Editing a minibinder against a bacterial STAS/SEC14 domain-containing protein

The binder covered a largely hydrophobic surface of helices and loops on its target, a bacterial STAS/SEC14 domain-containing protein, with a few acidic side chains and exposed backbone groups among the nonpolar ones. All structures and outcomes here were computed, and none was measured.

Target sequence: MLKLLSGFDHDTVAIRASGVVTGEDYDQELLPVIEEKLKDHACIKLWYEFDEAFEGISVGTLWDDAKLGLFHLTDFYRVAFITDSRLVAGMANALAYMIPCPVKVFERSETGQALQWMKESETSETV

Starting binder, 65 residues: SERAERERRFRARLRELYPALMREAIAEIVEVARAGGPDRDERINAILLRYGPRFRRIQRRVRAQ

The predicted pose of the binder on its target:
Amino acid sequence: MLKLLSGFDHDTVAIRASGVVTGEDYDQELLPVIEEKLKDHACIKLWYEFDEAFEGISVGTLWDDAKLGLFHLTDFYRVAFITDSRLVAGMANALAYMIPCPVKVFERSETGQALQWMKESETSETV
Amino acid sequence: SERAERERRFRARLRELYPALMREAIAEIVEVARAGGPDRDERINAILLRYGPRFRRIQRRVRAQ
């Protein structure tokens, strides 16, 4: 399950993952918001938070070519992952090789530091 | 700005080059997903990490152009 978070800058997509995250969650919750933001911004920031209820990622539907966001891995200019999970931290580190921008992993106790780090970059140019 | 335009061209070039390599990685991931097992997600993360240097090479190549 993915839930949108409020209170972030207008060029930021902020989400919280709980339970099992599926390809349907990506298609219905995350992808439309990313695409809407990209209408008004050349590049965007991503805040991806994992709470204590996070159980894992359903792989079968997530790894479709169209769903992997091949056109969106290159559309971020700053990415923060907030997690206490070793599995998620490992995934984030692997994805950092693919995403051509600064990517950092923070523990949930470090949310204040993560918020500050996200603000250290300039707002992206509007398209 | 000149810097922002260079970044847009860089990202556009990556969008052209990433799909072939991403399809290779996805094919391996799908096989692990079909096989299942208790360490499935860790094996998938290892695949992503193993492909990482190849994605970095594409990034560096496009930057050098």

At the outset, the binder's first helix ran from target Thr74, Asp75 and Pro100 toward target Trp63 and Val59. Its second helix lay along the target from Leu87 to Pro100. Each mutant was built on the best design so far, called the working design, and compared with it.

The first mutant, methionine in place of Arg56, was predicted to be a neutral change. This second-helix position lost its hydrogen bond to the backbone of target Ala96 but still lay against target Tyr97, suggesting that the bond was dispensable. The starting sequence remained the working design.

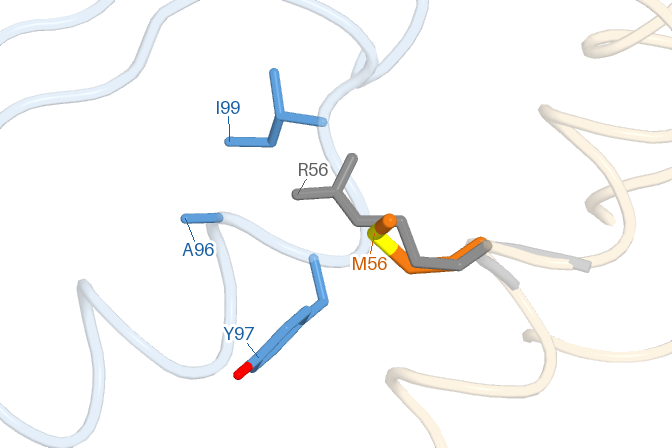
Methionine (orange) in place of binder Arg56 (gray), with target Ala96, Tyr97 and Ile99 in blue. In every panel, a dashed line is a polar contact in that particular model; some don't hold up in repeat predictions, and the text doesn't count them.

Next came valine in place of Arg11 and leucine in place of Arg56, and the predicted call was reduced binding. In the first helix, Arg11 had touched target Cys43 and Thr74 and hydrogen-bonded to the target backbone at Thr74 and Phe76. Valine only grazed that threonine, while leucine kept the contact with target Tyr97. Since position 56 had tolerated methionine, losing Arg11 seemed the likelier cause, though it was not tested alone. Both edits were dropped.

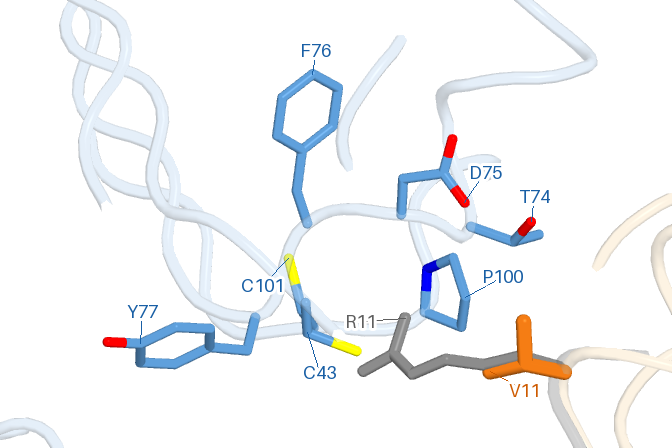
Valine in place of binder Arg11, with target Cys43, Thr74 and Phe76 among the residues shown.

With isoleucine in place of Asn45, modelled binding was stronger than for the working design. This second-helix position gave up a hydrogen bond to the backbone of target Leu87, stayed against target Met91 and added target Gly90. Binder Leu48 also reached target Leu95, while Arg11 lost its packing against target Thr74. A nonpolar side chain plausibly suited this greasy target helix better than an amide did. The edit was kept.

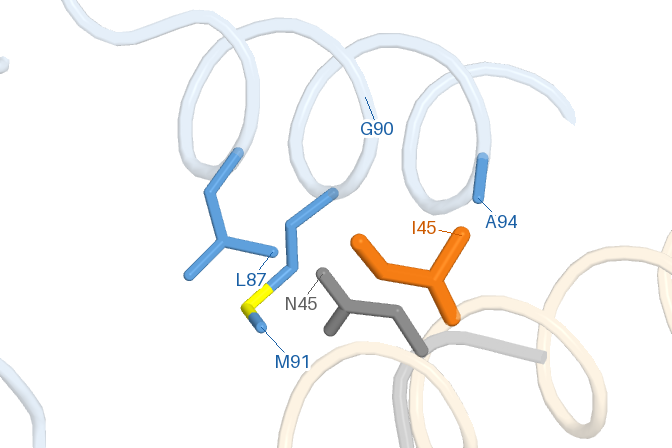
Isoleucine in place of binder Asn45, beside target Leu87, Gly90, Met91 and Ala94.

There was reason to expect stronger binding from valine in place of Ala25 together with methionine in place of Ile26. Both sat in the first helix, where position 25 made no lasting target contact before or after. Position 26 traded target Leu68 and Phe71 for Trp63, which binder Val30 now touched too. Flexible methionine may have fitted well against the indole ring, but neither edit was isolated. Both entered the working design.

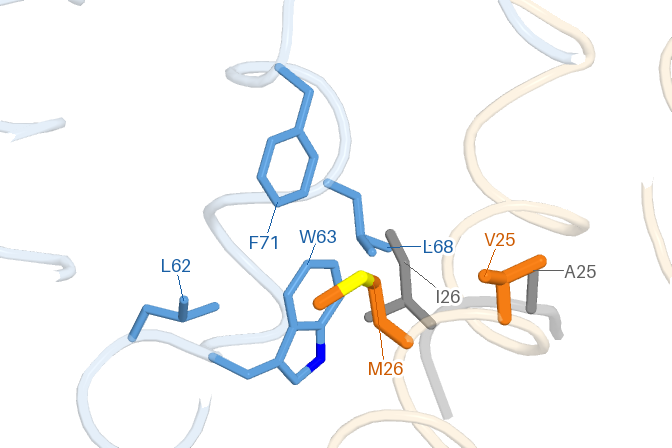
Methionine in place of binder Ile26 and valine in place of Ala25, with target Leu62, Trp63, Leu68 and Phe71.

Valine in place of Ile29 was probably a neutral change, by the prediction. Either side chain reached target Val59 from the first helix, so the extra carbon of isoleucine appeared to add little. Ile29 stayed.

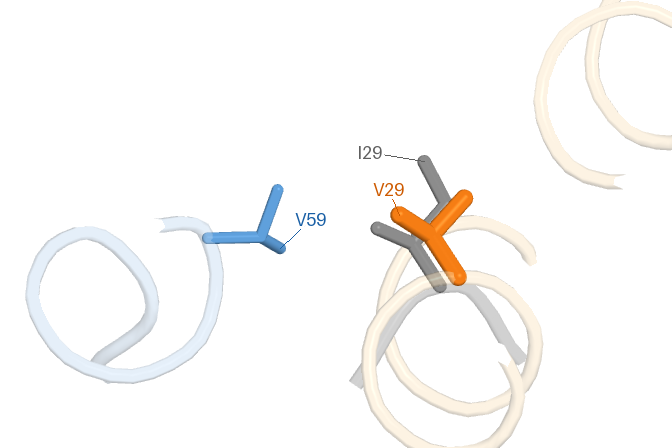
Valine in place of binder Ile29, next to target Val59.

The next mutant combined tyrosine in place of Arg3, phenylalanine in place of Asp41, methionine in place of Ile44 and threonine in place of Ile45. Predicted binding hardly moved. Position 3 had no stable target contact either way. In the second helix, position 41 exchanged target Leu87 for Gly56 and Met91, Met44 rested more firmly on target Met91, and Thr45 kept that same partner but lost target Gly90. Gains and losses may have cancelled, and none of the edits was kept.

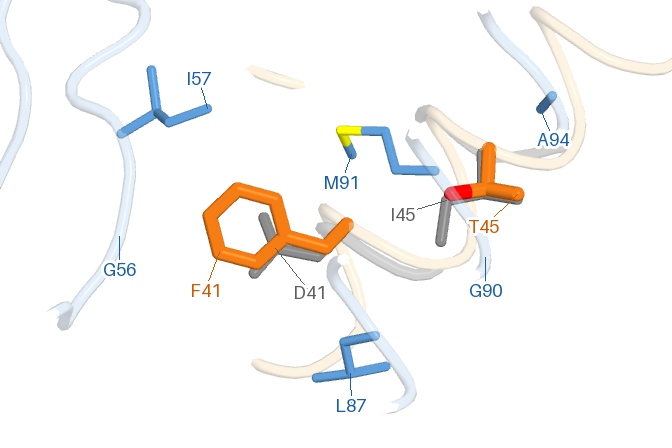
Threonine in place of binder Ile45 and phenylalanine in place of Asp41, near target Gly56, Leu87, Gly90 and Met91.

With alanine in place of Glu31, computed binding was about the same as for the working design. Neither residue engaged the target steadily from this first-helix position. Glu31 was retained.

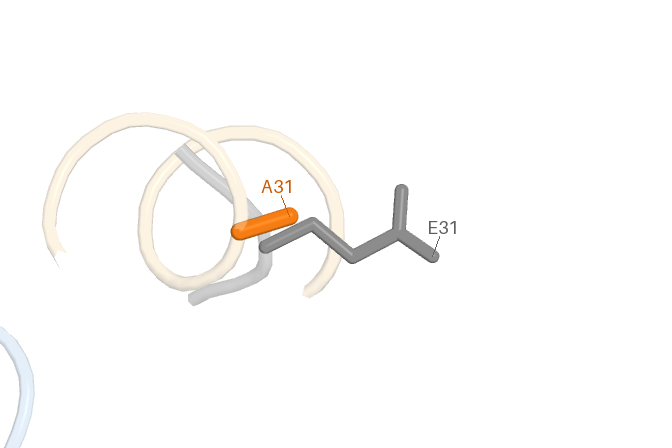
Alanine in place of binder Glu31, with no target residue near enough to draw.

Tyrosine in place of Met22 was expected to weaken binding. From the first helix, methionine had nestled among target Phe71, Leu73 and Met98, and tyrosine swapped the Leu73 contact for target Leu70. A rigid ring with a polar tip probably fitted this hydrophobic patch less well than a flexible chain. The edit was discarded.

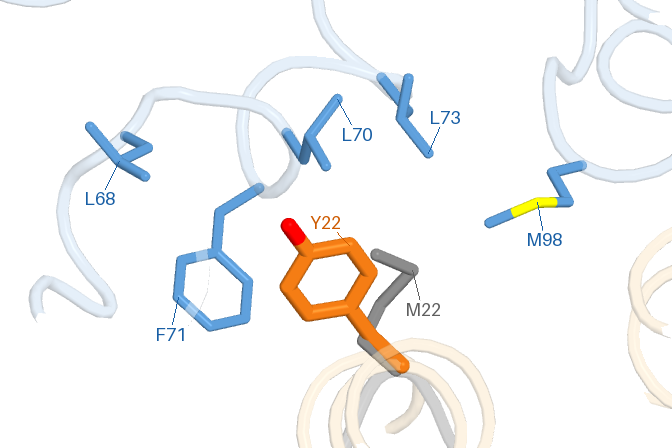
Tyrosine in place of binder Met22, among target Leu68, Leu70, Phe71, Leu73 and Met98.

Glutamine in place of Arg15 was computed to be roughly neutral. The first helix lost a salt bridge to target Asp75, but glutamine touched and hydrogen-bonded to target Thr74. One polar interaction may have stood in for another. The working design kept Arg15.

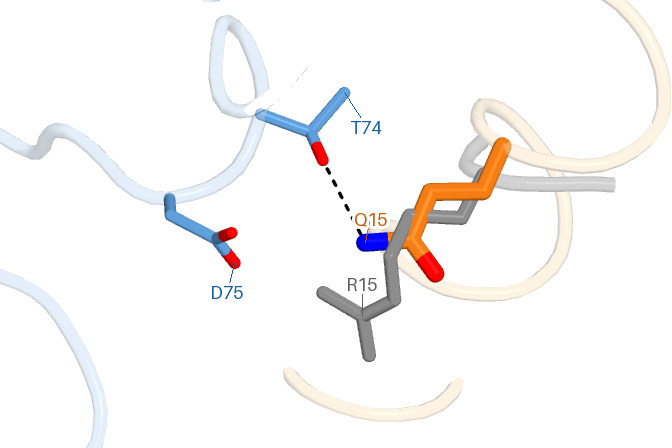
Glutamine in place of binder Arg15, beside target Thr74 and Asp75.

Then came glutamate in place of Arg11, valine in place of both Arg23 and Arg40, and isoleucine in place of Leu49. The prediction was greatly reduced binding. Previously, Arg11 had bonded to the target backbone, Arg23 had met target Leu68, Arg40 had brushed target Ile57, and Leu49 had covered target Ala94 and Tyr97. The mutant could not be placed reliably, so there were no new contacts to read. Removing positive charges and adding an acid near target Asp75 may have hurt, but no single edit could be blamed. All were rejected.

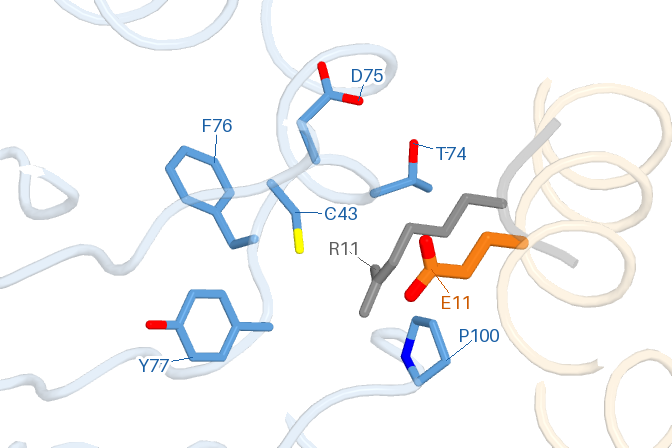
Glutamate in place of binder Arg11, shown with target residues including Cys43, Thr74, Asp75 and Phe76.

With glutamate in place of Tyr18, tyrosine in place of both Met22 and Arg23, and tryptophan in place of Val30, predicted binding was far weaker than for the working design. Tyr18 had leaned on target Thr74 and hydrogen-bonded to the backbone of target Met98, which glutamate scarcely reached. Tyr22 held only target Leu73, Tyr23 lost target Leu68, and Trp30 stayed on target Trp63. The binder also shifted on the target. Tyrosine at 22 had already been unfavorable alone, and the other first-helix edits may have compounded the damage. None went forward.

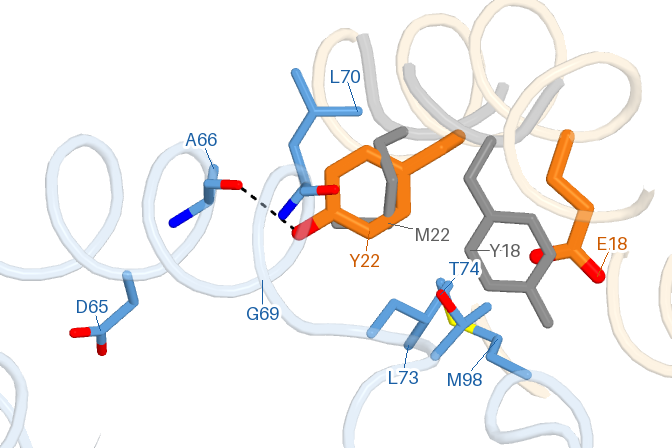
Tyrosine in place of binder Met22 and glutamate in place of Tyr18, near target Leu70, Leu73, Thr74 and Met98.

There was reason to expect that alanine in place of Asp41 would make binding neither stronger nor weaker. Both residues touched target Leu87, so the carboxylate seemed unnecessary for that contact. The working design was unchanged.

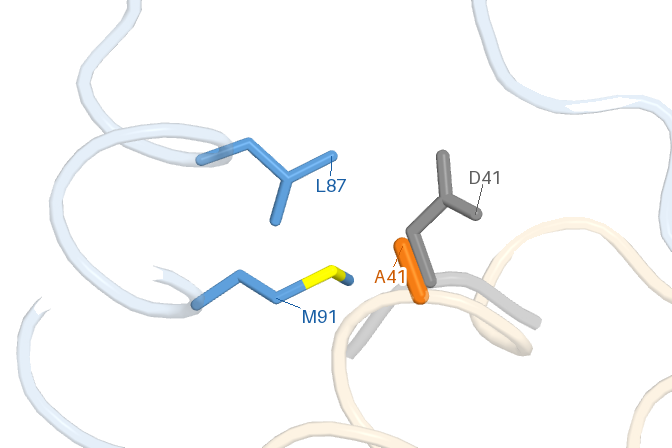
Alanine in place of binder Asp41, with target Leu87 and Met91.

Glutamate in place of Arg3, proline in place of Ala27, phenylalanine in place of Val30 and methionine in place of Asp41 gave what was predicted to be a better binder. Position 3 still had no lasting contact, whereas Pro27 newly met target Trp63. Val30 had touched only that tryptophan, but Phe30 also reached target Val59, Leu62, Lys67 and Phe71. Met41 extended beyond target Leu87 to Phe54, Gly56, Ile57 and Met91. Elsewhere, binder Arg15 gained a hydrogen bond to target Thr74, and Met22 lost target Phe71. Burial of more nonpolar surface was a likely explanation, although the credit belonged to the whole set, which was carried forward.

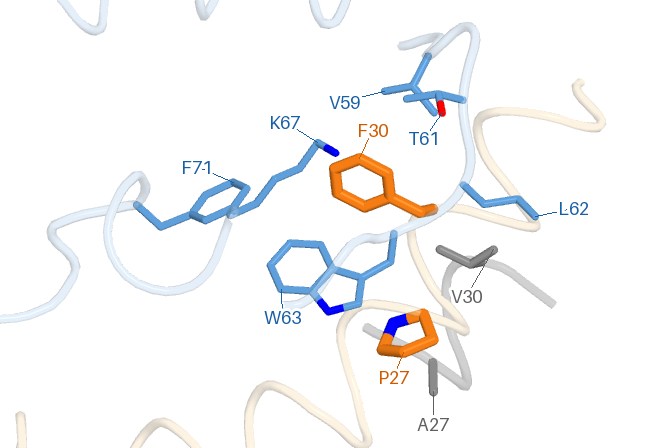
Phenylalanine in place of binder Val30 and proline in place of Ala27, with target Val59, Thr61, Leu62, Trp63, Lys67 and Phe71.

Serine in place of Arg15 followed, with no real effect predicted on binding. The salt bridge to target Asp75 and the hydrogen bond to target Thr74 disappeared, leaving only a glancing contact with the threonine. These interactions apparently contributed little overall, perhaps because water competes for such polar groups. The edit was not adopted.

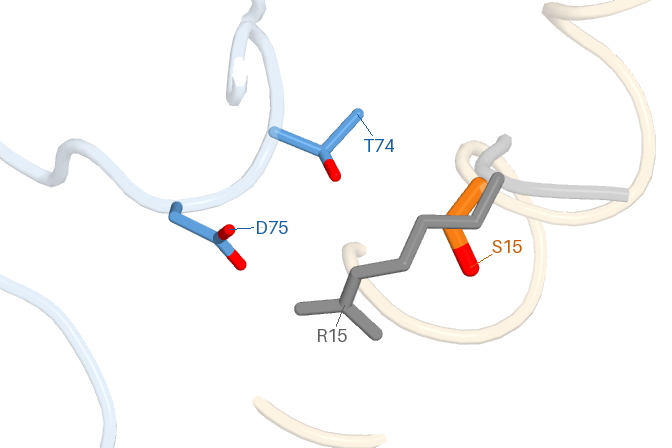
Serine in place of binder Arg15, beside target Thr74 and Asp75.

With valine in place of Ile44 and phenylalanine in place of Leu48, modelled binding was weaker than for the working design. In the second helix, the shorter Val44 kept target Met91 but lost Ile57. Phe48 added target Met91 and Met98 to the Ala94 and Leu95 contacts that leucine had made. Farther away, binder Arg11 and Arg15 loosened their hold on target Thr74. Either a gap at 44 or crowding at 48 could have been responsible, and both edits were dropped.

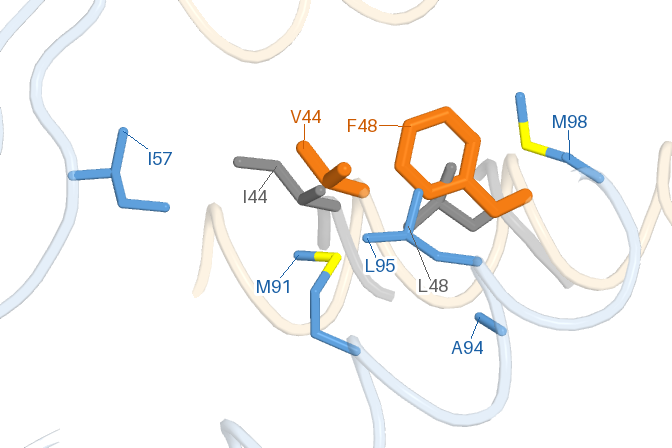
Phenylalanine in place of binder Leu48 and valine in place of Ile44, with target Ile57, Met91, Ala94, Leu95 and Met98.

Leucine in place of Arg40 was expected to leave binding about where it was. Arginine had hydrogen-bonded from the second helix to the backbone of target Ile57, a residue that leucine only skimmed. Binder Phe30 also lost target Lys67 and Phe71. The contacts did not explain why these losses cost so little. Arg40 stayed.

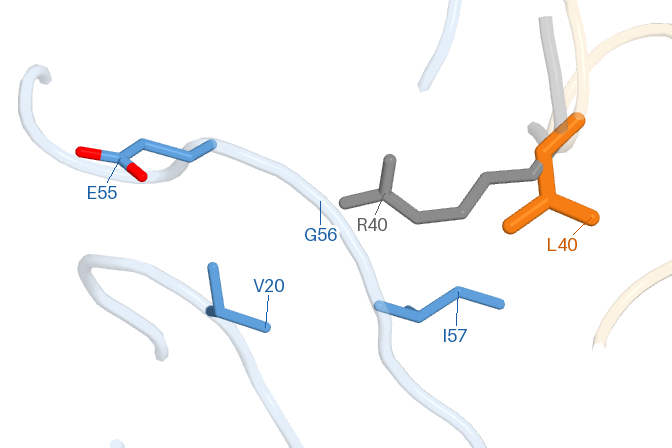
Leucine in place of binder Arg40, near target Val20, Glu55, Gly56 and Ile57.

The best design overall carried Glu3, Val25, Met26, Pro27, Phe30, Met41 and Ile45. It was predicted to bind far better than the start, with a confidently modelled interface.

Final sequence: SEEAERERRFRARLRELYPALMREVMPEIFEVARAGGPDRMERIIAILLRYGPRFRRIQRRVRAQ

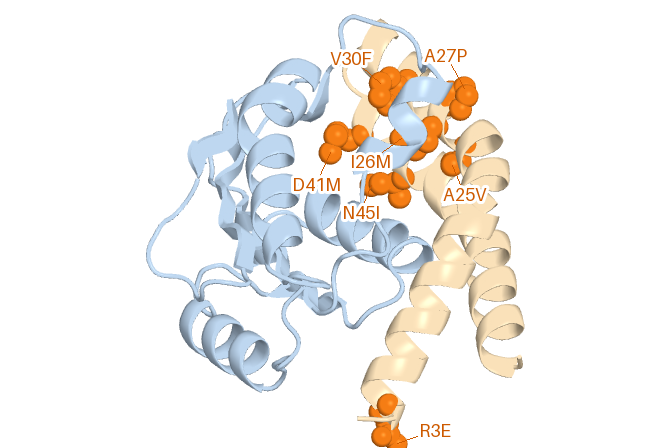
The final complex, with the target in pale blue, the binder in pale orange and side chains that differ from the start as orange spheres.

For this target, the predictions favored broad, well-fitted hydrophobic coverage. The clearest single gain was isoleucine at binder position 45, against target Gly90 and Met91. Met26, Pro27 and Phe30 around target Trp63, and Met41 between target Phe54 and Met91, were favored as parts of combined edits. The predictions also supported keeping a flexible methionine at 22 and, less directly, aliphatic Ile44 and Leu48, along with Arg11 and Tyr18, which could hydrogen-bond to the target's loop backbone. Binder positions 15, 29, 31, 40 and 56 tolerated their single substitutions, even when polar bonds were lost. The changes to avoid were tyrosine at 22, valine at 44 paired with phenylalanine at 48, and combinations that removed Arg11 or Tyr18.